Interviewer: A methionine on a helix of the target, an HPt domain-containing protein from Sordariomycetes, meets both helices of our 75-residue minibinder.

The target is: MPGLIVDNADRAQDHNNNNTPRNSNYVVEEEEVSEEEEEAIMMPDFGDHVDTSIFGQILEMDEGDDHDFSAPLVLNFFEQAEETFQKMETALNNKDLPELSKLGHFLKGSSATLGFTKIRDSCQLIQQYGHGLNVDGSSEPDEGVCLKKIAEALASARVDTVALHKMMREFFEYDKSE

The starting binder is: DDDDDDDEDFRELLRELLKIYREIKREVRKEVLEFLKHLDEGERDEDAELFQELFQIVQELRQIIRELREELAEQ

Here is the predicted structure of the unmutated complex.
Amino acid sequence: MPGLIVDNADRAQDHNNNNTPRNSNYVVEEEEVSEEEEEAIMMPDFGDHVDTSIFGQILEMDEGDDHDFSAPLVLNFFEQAEETFQKMETALNNKDLPELSKLGHFLKGSSATLGFTKIRDSCQLIQQYGHGLNVDGSSEPDEGVCLKKIAEALASARVDTVALHKMMREFFEYDKSE
Amino acid sequence: DDDDDDDEDFRELLRELLKIYREIKREVRKEVLEFLKHLDEGERDEDAELFQELFQIVQELRQIIRELREELAEQ
């Protein structure tokens, strides 16, 4: 009864059951590696919001199929982003350019690590204008211009964060369901 | 003969490499989480680039393990 079709399944089964002195350790390690290799690259079109080379590497750091590393990391980013945006709004009210530069640098680092390029670029503008610098690195000595540019970049970053949050919720919820 | 002892030595090496890979991957995941939790304390743009290099190293280890498994399966 062994058909040519079943021979491939029998090879996998032979690895699984016939040679198992301590089968639980063998099976777990081998299956985990195989699953990680197969599932690494299913991403929807995030447009310009996400550098998929960077974010794909984050997804490949997951173990199993439940996004045990990437999902909490992204959730934490949105929590930090909201806290940081609120601190930026306070710093804008206080006209505190050094604080704005510090906050911009902080969120730029977080977004760059995850590949969130639109948010990263807005945060770089906030960092630079908080240091009295234009986009090209030349001096911008008018604090009023710096504060205005930072307010515009912050508004843009908030819009982009809402859009990204929606995309990420859909991505992680769809992948969990099926 | 070449098949039994050498194959078992190779499978043992592969098991050790998988164990090392998993340990390194776990430590890199831990360091990224700690790094992101502490960004509010400092300005570390070069640290983001460092983590990209660490991710690349983990992926290279996985690729090496995959190639070794394929060689074992072809024997």

How do they fit together?

Designer: Every structure and binding outcome here is computed, not measured. That methionine, Met61, touches binder Lys25, Val28 and Arg29 from helix 1, and Phe55 and Val58 from helix 2. Helix 1 also covers target Phe69 and Leu73. Each trial alters the parent sequence, the best design so far, and only predicted improvements carry forward.

Interviewer: Is binding lost with I20E?

Designer: No, it's predicted to be preserved. The pose shifts, but neither isoleucine nor glutamate at this helix 1 position holds a target contact, which may explain why the charge is tolerated.

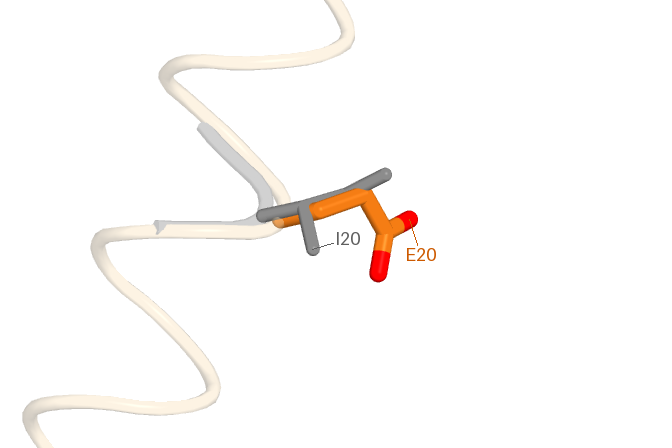
I20E, with the old side chain in gray overlaid on the new in orange; target residues, blue in other close-ups, are too distant to draw. Dashes in these pictures mark polar contacts in a single prediction; the text goes by what most predictions agree on, which may be fewer bonds.

Interviewer: How does K25D/L39F/R69D change affinity for the target?

Designer: It probably lowers it sharply, by the prediction. In the parent sequence, Lys25 touches target Met61 and hydrogen-bonds to Asp62's backbone, loop residue Leu39 rests on target Phe106, and Arg69 in helix 2 grazes target Val33 and Ser34. The variant cannot be placed reliably. New carboxylates near an acidic surface may be repelled, but no substitution is isolated.

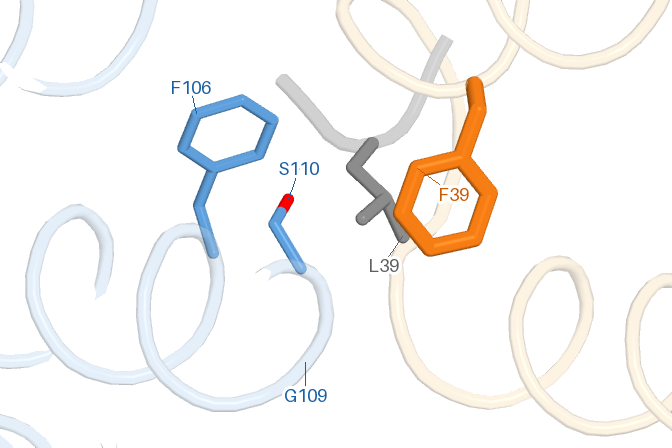
L39F beside target Phe106, Gly109 and Ser110.

Interviewer: Is V32I/E43Q/F55Q harmful or helpful?

Designer: Neither, the prediction suggests. Binder position 32 keeps target Phe69 but loses Leu73, and loop position 43 stops brushing target His105. Polar Gln55 keeps target Gln57 while giving up Ile58 and Met61. New contacts elsewhere, including binder Tyr21's hydrogen bond to target Glu60, may compensate.

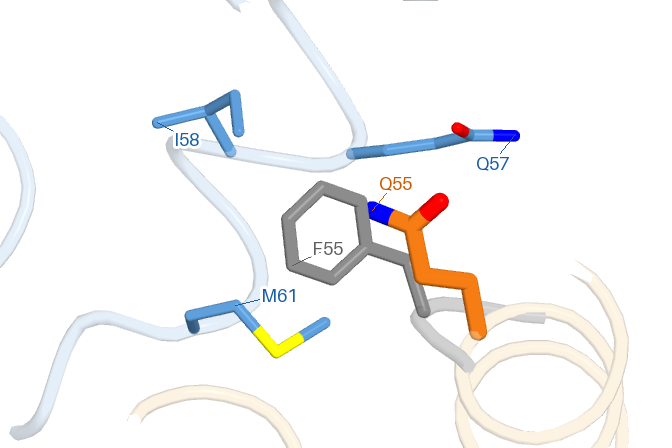
F55Q with target Gln57, Ile58 and Met61.

Interviewer: Is binding lost with V28D/E43D/Q56E?

Designer: Yes, predicted binding declines steeply, and no dependable pose emerges. Previously, Val28 lay against target Met61, Glu43 skimmed target His105, and Gln56 in helix 2 hydrogen-bonded to target Gln57. Putting a charge against methionine is a plausible cost, though the other substitutions could contribute.

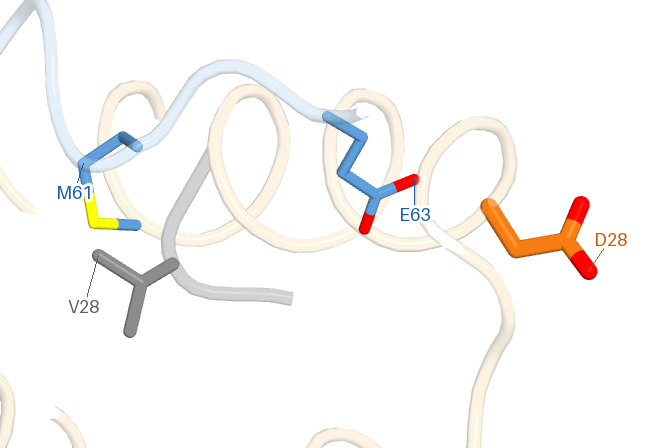
V28D superimposed on the earlier pose, with target Met61 and Glu63.

Interviewer: How does R62I change affinity?

Designer: Predicted affinity is about unchanged. Arg62 in helix 2 only just reaches target Glu36 and Glu37, whereas isoleucine lies against target Gln57, Glu60 and Met61 in a different pose. The added packing brings no evident benefit, so the parent sequence stays.

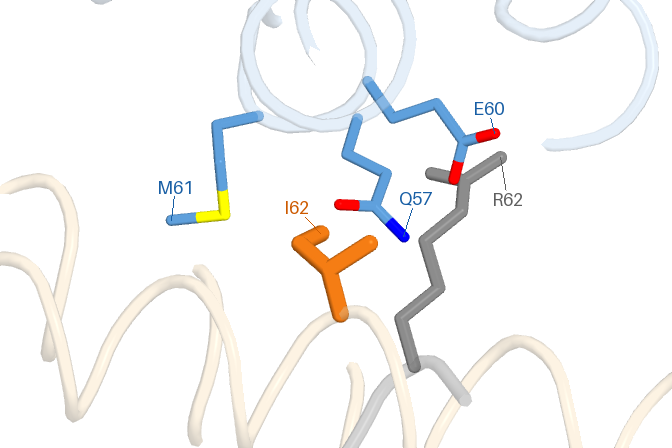
R62I with target Gln57, Glu60 and Met61, the old binder overlaid on the new pose.

Interviewer: Is R15K harmful or helpful?

Designer: Apparently neither, as modelled. Arg15 in helix 1 grazes target Glu29, while lysine keeps the positive charge without a lasting contact. That marginal touch seems dispensable.

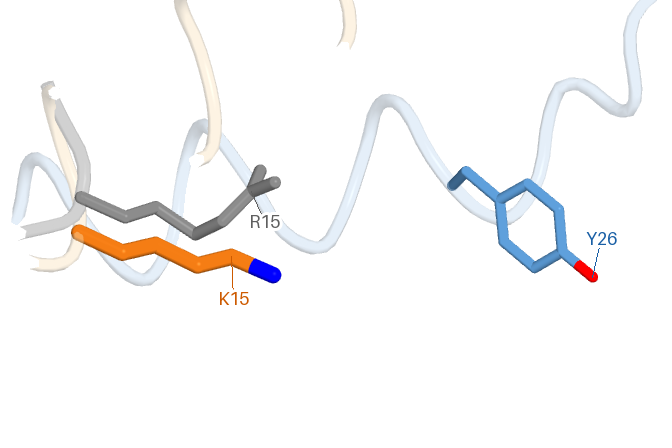
R15K near target Tyr26.

Interviewer: Is binding lost with L36V?

Designer: No, it's expected to hold. Leu36 in helix 1 contacts target Leu73 and Ser110, and its backbone hydrogen-bonds to target Gln80. The shorter valine meets target Leu73 and Asn76, so retaining nonpolar contact with Leu73 may suffice.

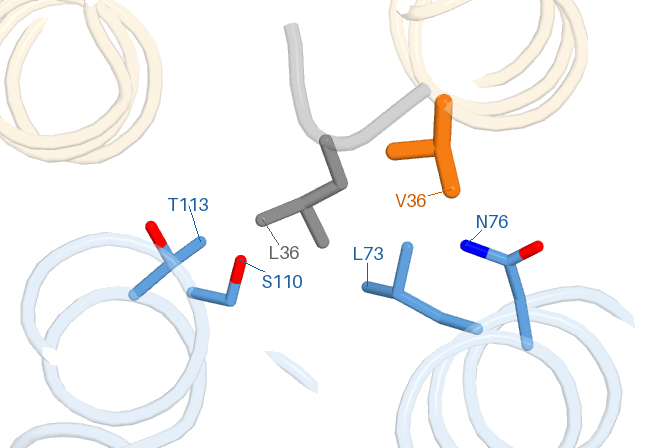
L36V among target Leu73, Asn76, Ser110 and Thr113.

Interviewer: How does R44I change affinity?

Designer: It probably raises it, according to the prediction, and R44I joins the parent sequence. Arg44 in helix 2 brushes target His105, and isoleucine has no stable contact here, so local contacts don't explain the gain. As the pose shifts, binder Tyr21, Arg26 and Leu33 engage target Glu60, Glu63 and Phe69 respectively, while other contacts lapse, including binder Gln52's with target Ile54.

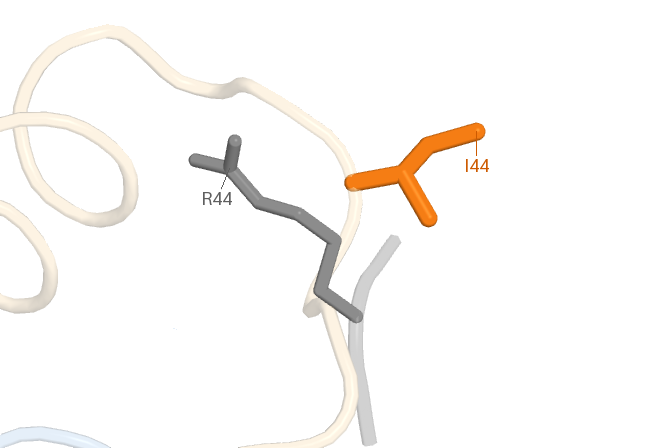
R44I, the old binder overlaid on the new pose, with no target residue near enough to draw.

Interviewer: Is A48V/F51I/Q52H harmful or helpful?

Designer: Helpful, the prediction indicates, and all three carry forward. None of these helix 2 positions had a firm contact in the parent sequence. Now Val48 covers target Gly109 and Ala112, whose small size plausibly leaves room for it, and Ile51 grazes target Thr113. His52 sits against target Ile54 and Thr113 and hydrogen-bonds to the backbones of Ala112 and Thr113. Histidine's flat, polar ring suits both roles, but the credit belongs to the set.

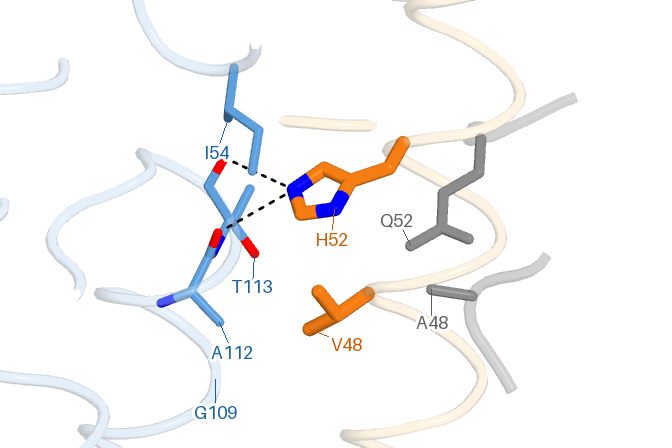
Q52H and A48V with target Ile54, Gly109, Ala112 and Thr113.

Interviewer: Is binding lost with L18K/I57K/L72I?

Designer: No, computed binding is preserved. Position 18 in helix 1 and positions 57 and 72 in helix 2 lack persistent target contacts before and after, which probably explains the tolerance. The parent sequence stands.

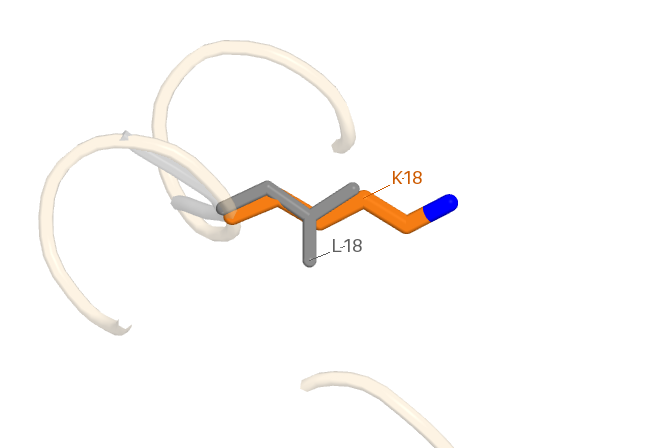
L18K, the old binder overlaid on the new pose, with no target residue in drawing range.

Interviewer: How does L18K alone change affinity?

Designer: It probably leaves modelled affinity unchanged. This time Lys18 reaches target Val33, which the parent sequence's leucine doesn't hold, and binder Arg69 gains a salt bridge with target Glu38. Neither addition appears to matter much.

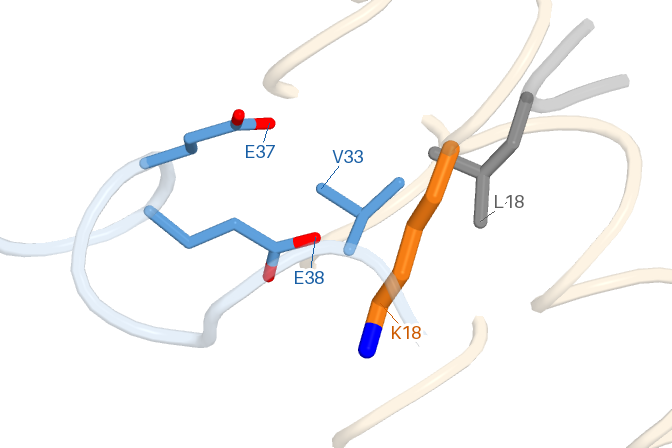
L18K with target Val33, Glu37 and Glu38.

Interviewer: Is R15H/R29F/D45Y harmful or helpful?

Designer: Very harmful, by the prediction. Arg29 lay against target Met61, Glu63 and Phe69, hydrogen-bonded to Met61's backbone and formed a salt bridge with Asp68. Phenylalanine can make neither polar interaction and settles on target Phe69, Pro72 and Leu73. In helix 2, Asp45's hydrogen bond to target His105 and salt bridge with Lys108 give way to tyrosine touching and hydrogen-bonding to Lys108. His15 loses a faint contact with target Glu29. This trial alone can't apportion the damage.

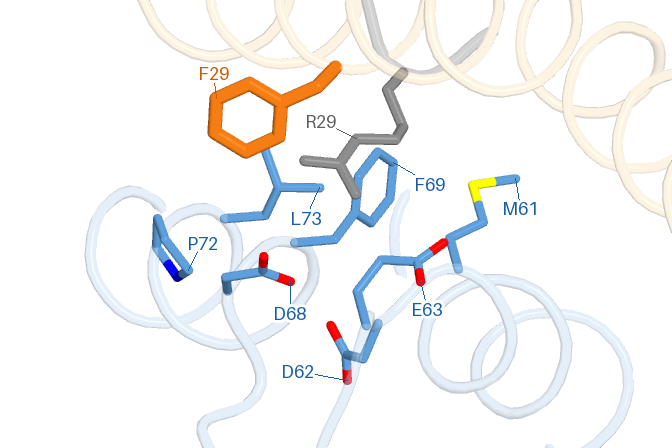
R29F among target Met61, Asp62, Glu63, Asp68, Phe69, Pro72 and Leu73.

Interviewer: Is binding lost with R29Y?

Designer: Yes, predicted binding falls a long way. Tyrosine likewise moves onto target Phe69, Pro72 and Leu73, abandoning Met61 and Asp68. This isolates binder position 29 and suggests that an aromatic ring cannot replace arginine's charge and hydrogen bonding beside the target's acidic loop.

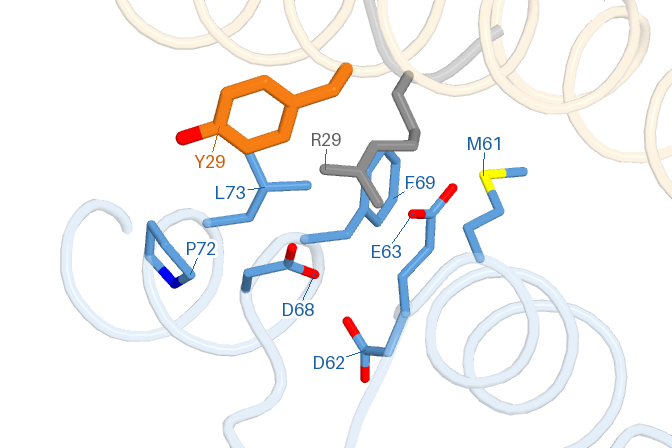
R29Y among target Met61, Asp62, Glu63, Asp68, Phe69, Pro72 and Leu73.

Interviewer: How does L14I/R15S/R69S change affinity?

Designer: Little change is predicted. Position 14 in helix 1 has no regular partner either way, and Ser15 drops the light touch on target Glu29. Ser69 surrenders arginine's packing against target Val33 and the hydrogen bond to its backbone, so this edge of the interface seems to contribute little.

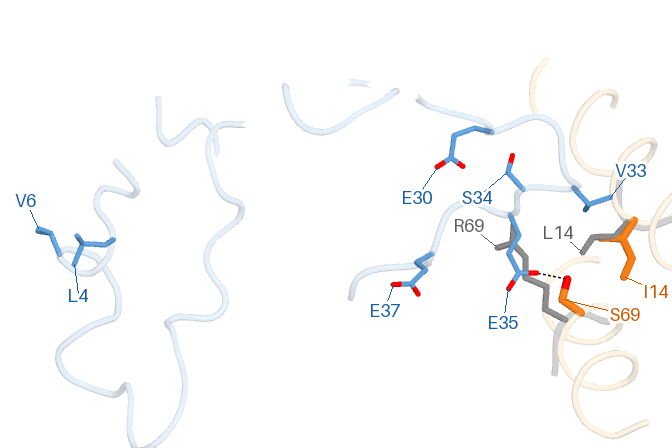
R69S and L14I with target residues including Glu30, Val33, Ser34 and Glu37.

Interviewer: Is D45P harmful or helpful?

Designer: Neither, apparently, in the prediction. Proline gives up the hydrogen bond to target His105 and the salt bridge with Lys108, and leans on His105 instead. Proline often disrupts helices, but may be tolerated this near the start of helix 2.

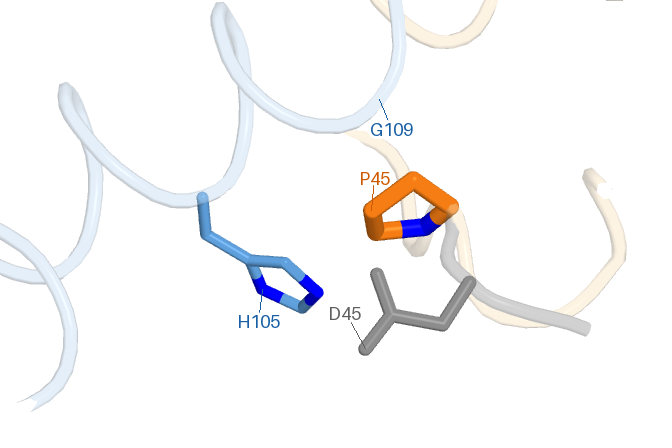
D45P with target His105 and Gly109, the old binder overlaid on the new pose.

Interviewer: Is binding lost with R11N/K25Y/I65A?

Designer: Yes, computed binding drops heavily, leaving no trustworthy pose. Lys25 lay along target Met61, while Arg11 in helix 1 and Ile65 in helix 2 had no sustained target contact. A bulky ring may fit poorly beside Met61, or shrinking Ile65 may loosen the binder's fold; the effects can't be separated.

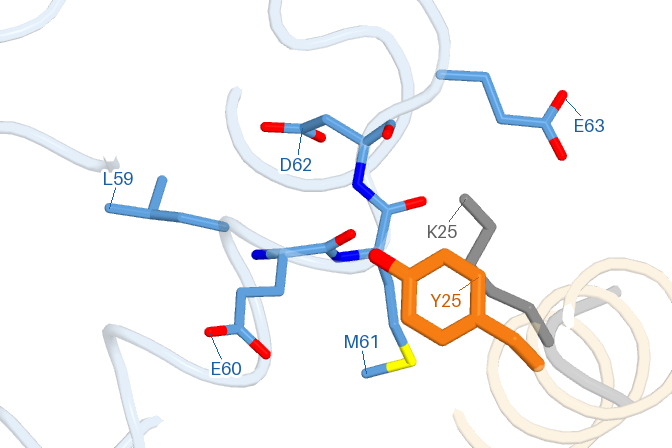
K25Y superimposed on the earlier pose, with target Leu59 through Glu63.

Interviewer: How does D45S/L72K/A73F change affinity?

Designer: Expected affinity stays about level. Ser45 lets go of target His105 and Lys108, again suggesting those bonds are optional. At the far end of helix 2, position 72 remains unengaged, and Phe73 just reaches target Glu30, where alanine held no contact.

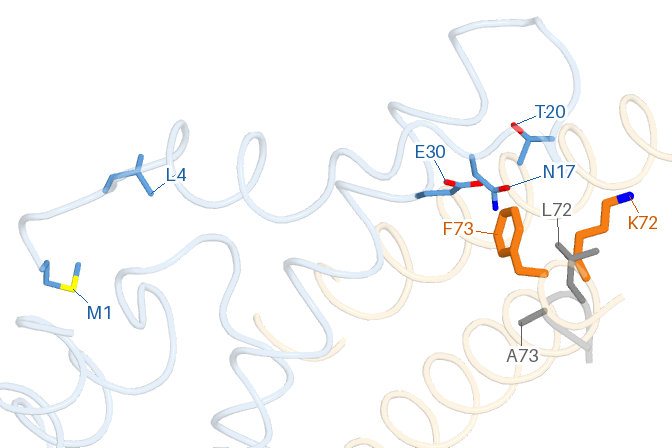
A73F and L72K with target Met1, Leu4, Asn17, Thr20 and Glu30.

Interviewer: Which design comes out best overall?

Designer: The one carrying R44I/A48V/F51I/Q52H, with a confidently modelled interface and predicted binding far better than the start's.

Its sequence is: DDDDDDDEDFRELLRELLKIYREIKREVRKEVLEFLKHLDEGEIDEDVELIHELFQIVQELRQIIRELREELAEQ

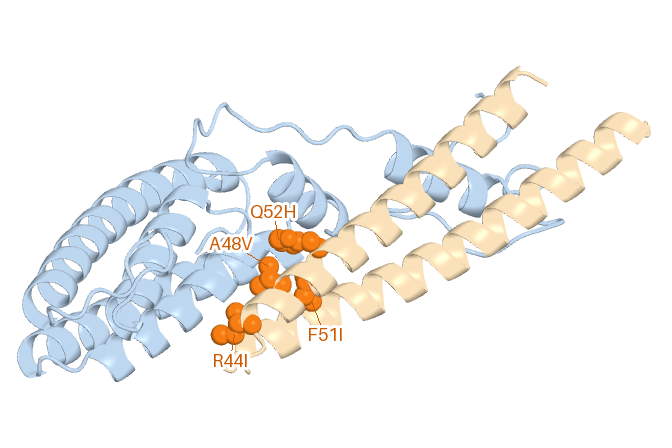
The whole complex, target pale blue and binder pale orange, with the R44I/A48V/F51I/Q52H side chains as orange spheres.

Interviewer: What does this target want from a binder?

Designer: The predictions most clearly favor arginine at binder position 29, bridging target Met61's backbone and Asp68. The favored design also surrounds Met61 with binder Lys25, Val28 and Phe55, although glutamine at 55 is tolerated in one combination. Nonpolar binder residues at 32, 33, 36 and 39 cover target Phe69, Leu73 and Phe106.

On helix 2, the predictions prefer isoleucine to arginine at 44. They also favor Val48, Ile51 and His52 as a group, supplying compact nonpolar side chains and a hydrogen-bonding ring along target Gly109, Ala112 and Thr113. Binder positions 15, 18, 20 and 62 accept change, and 45 accepts proline or serine.

They argue against aromatic residues at 29. With less certainty, because those substitutions come in combinations, they also disfavor aspartate at 25 or 28 and tyrosine at 25, all beside the target's Met61 and its acidic neighbors.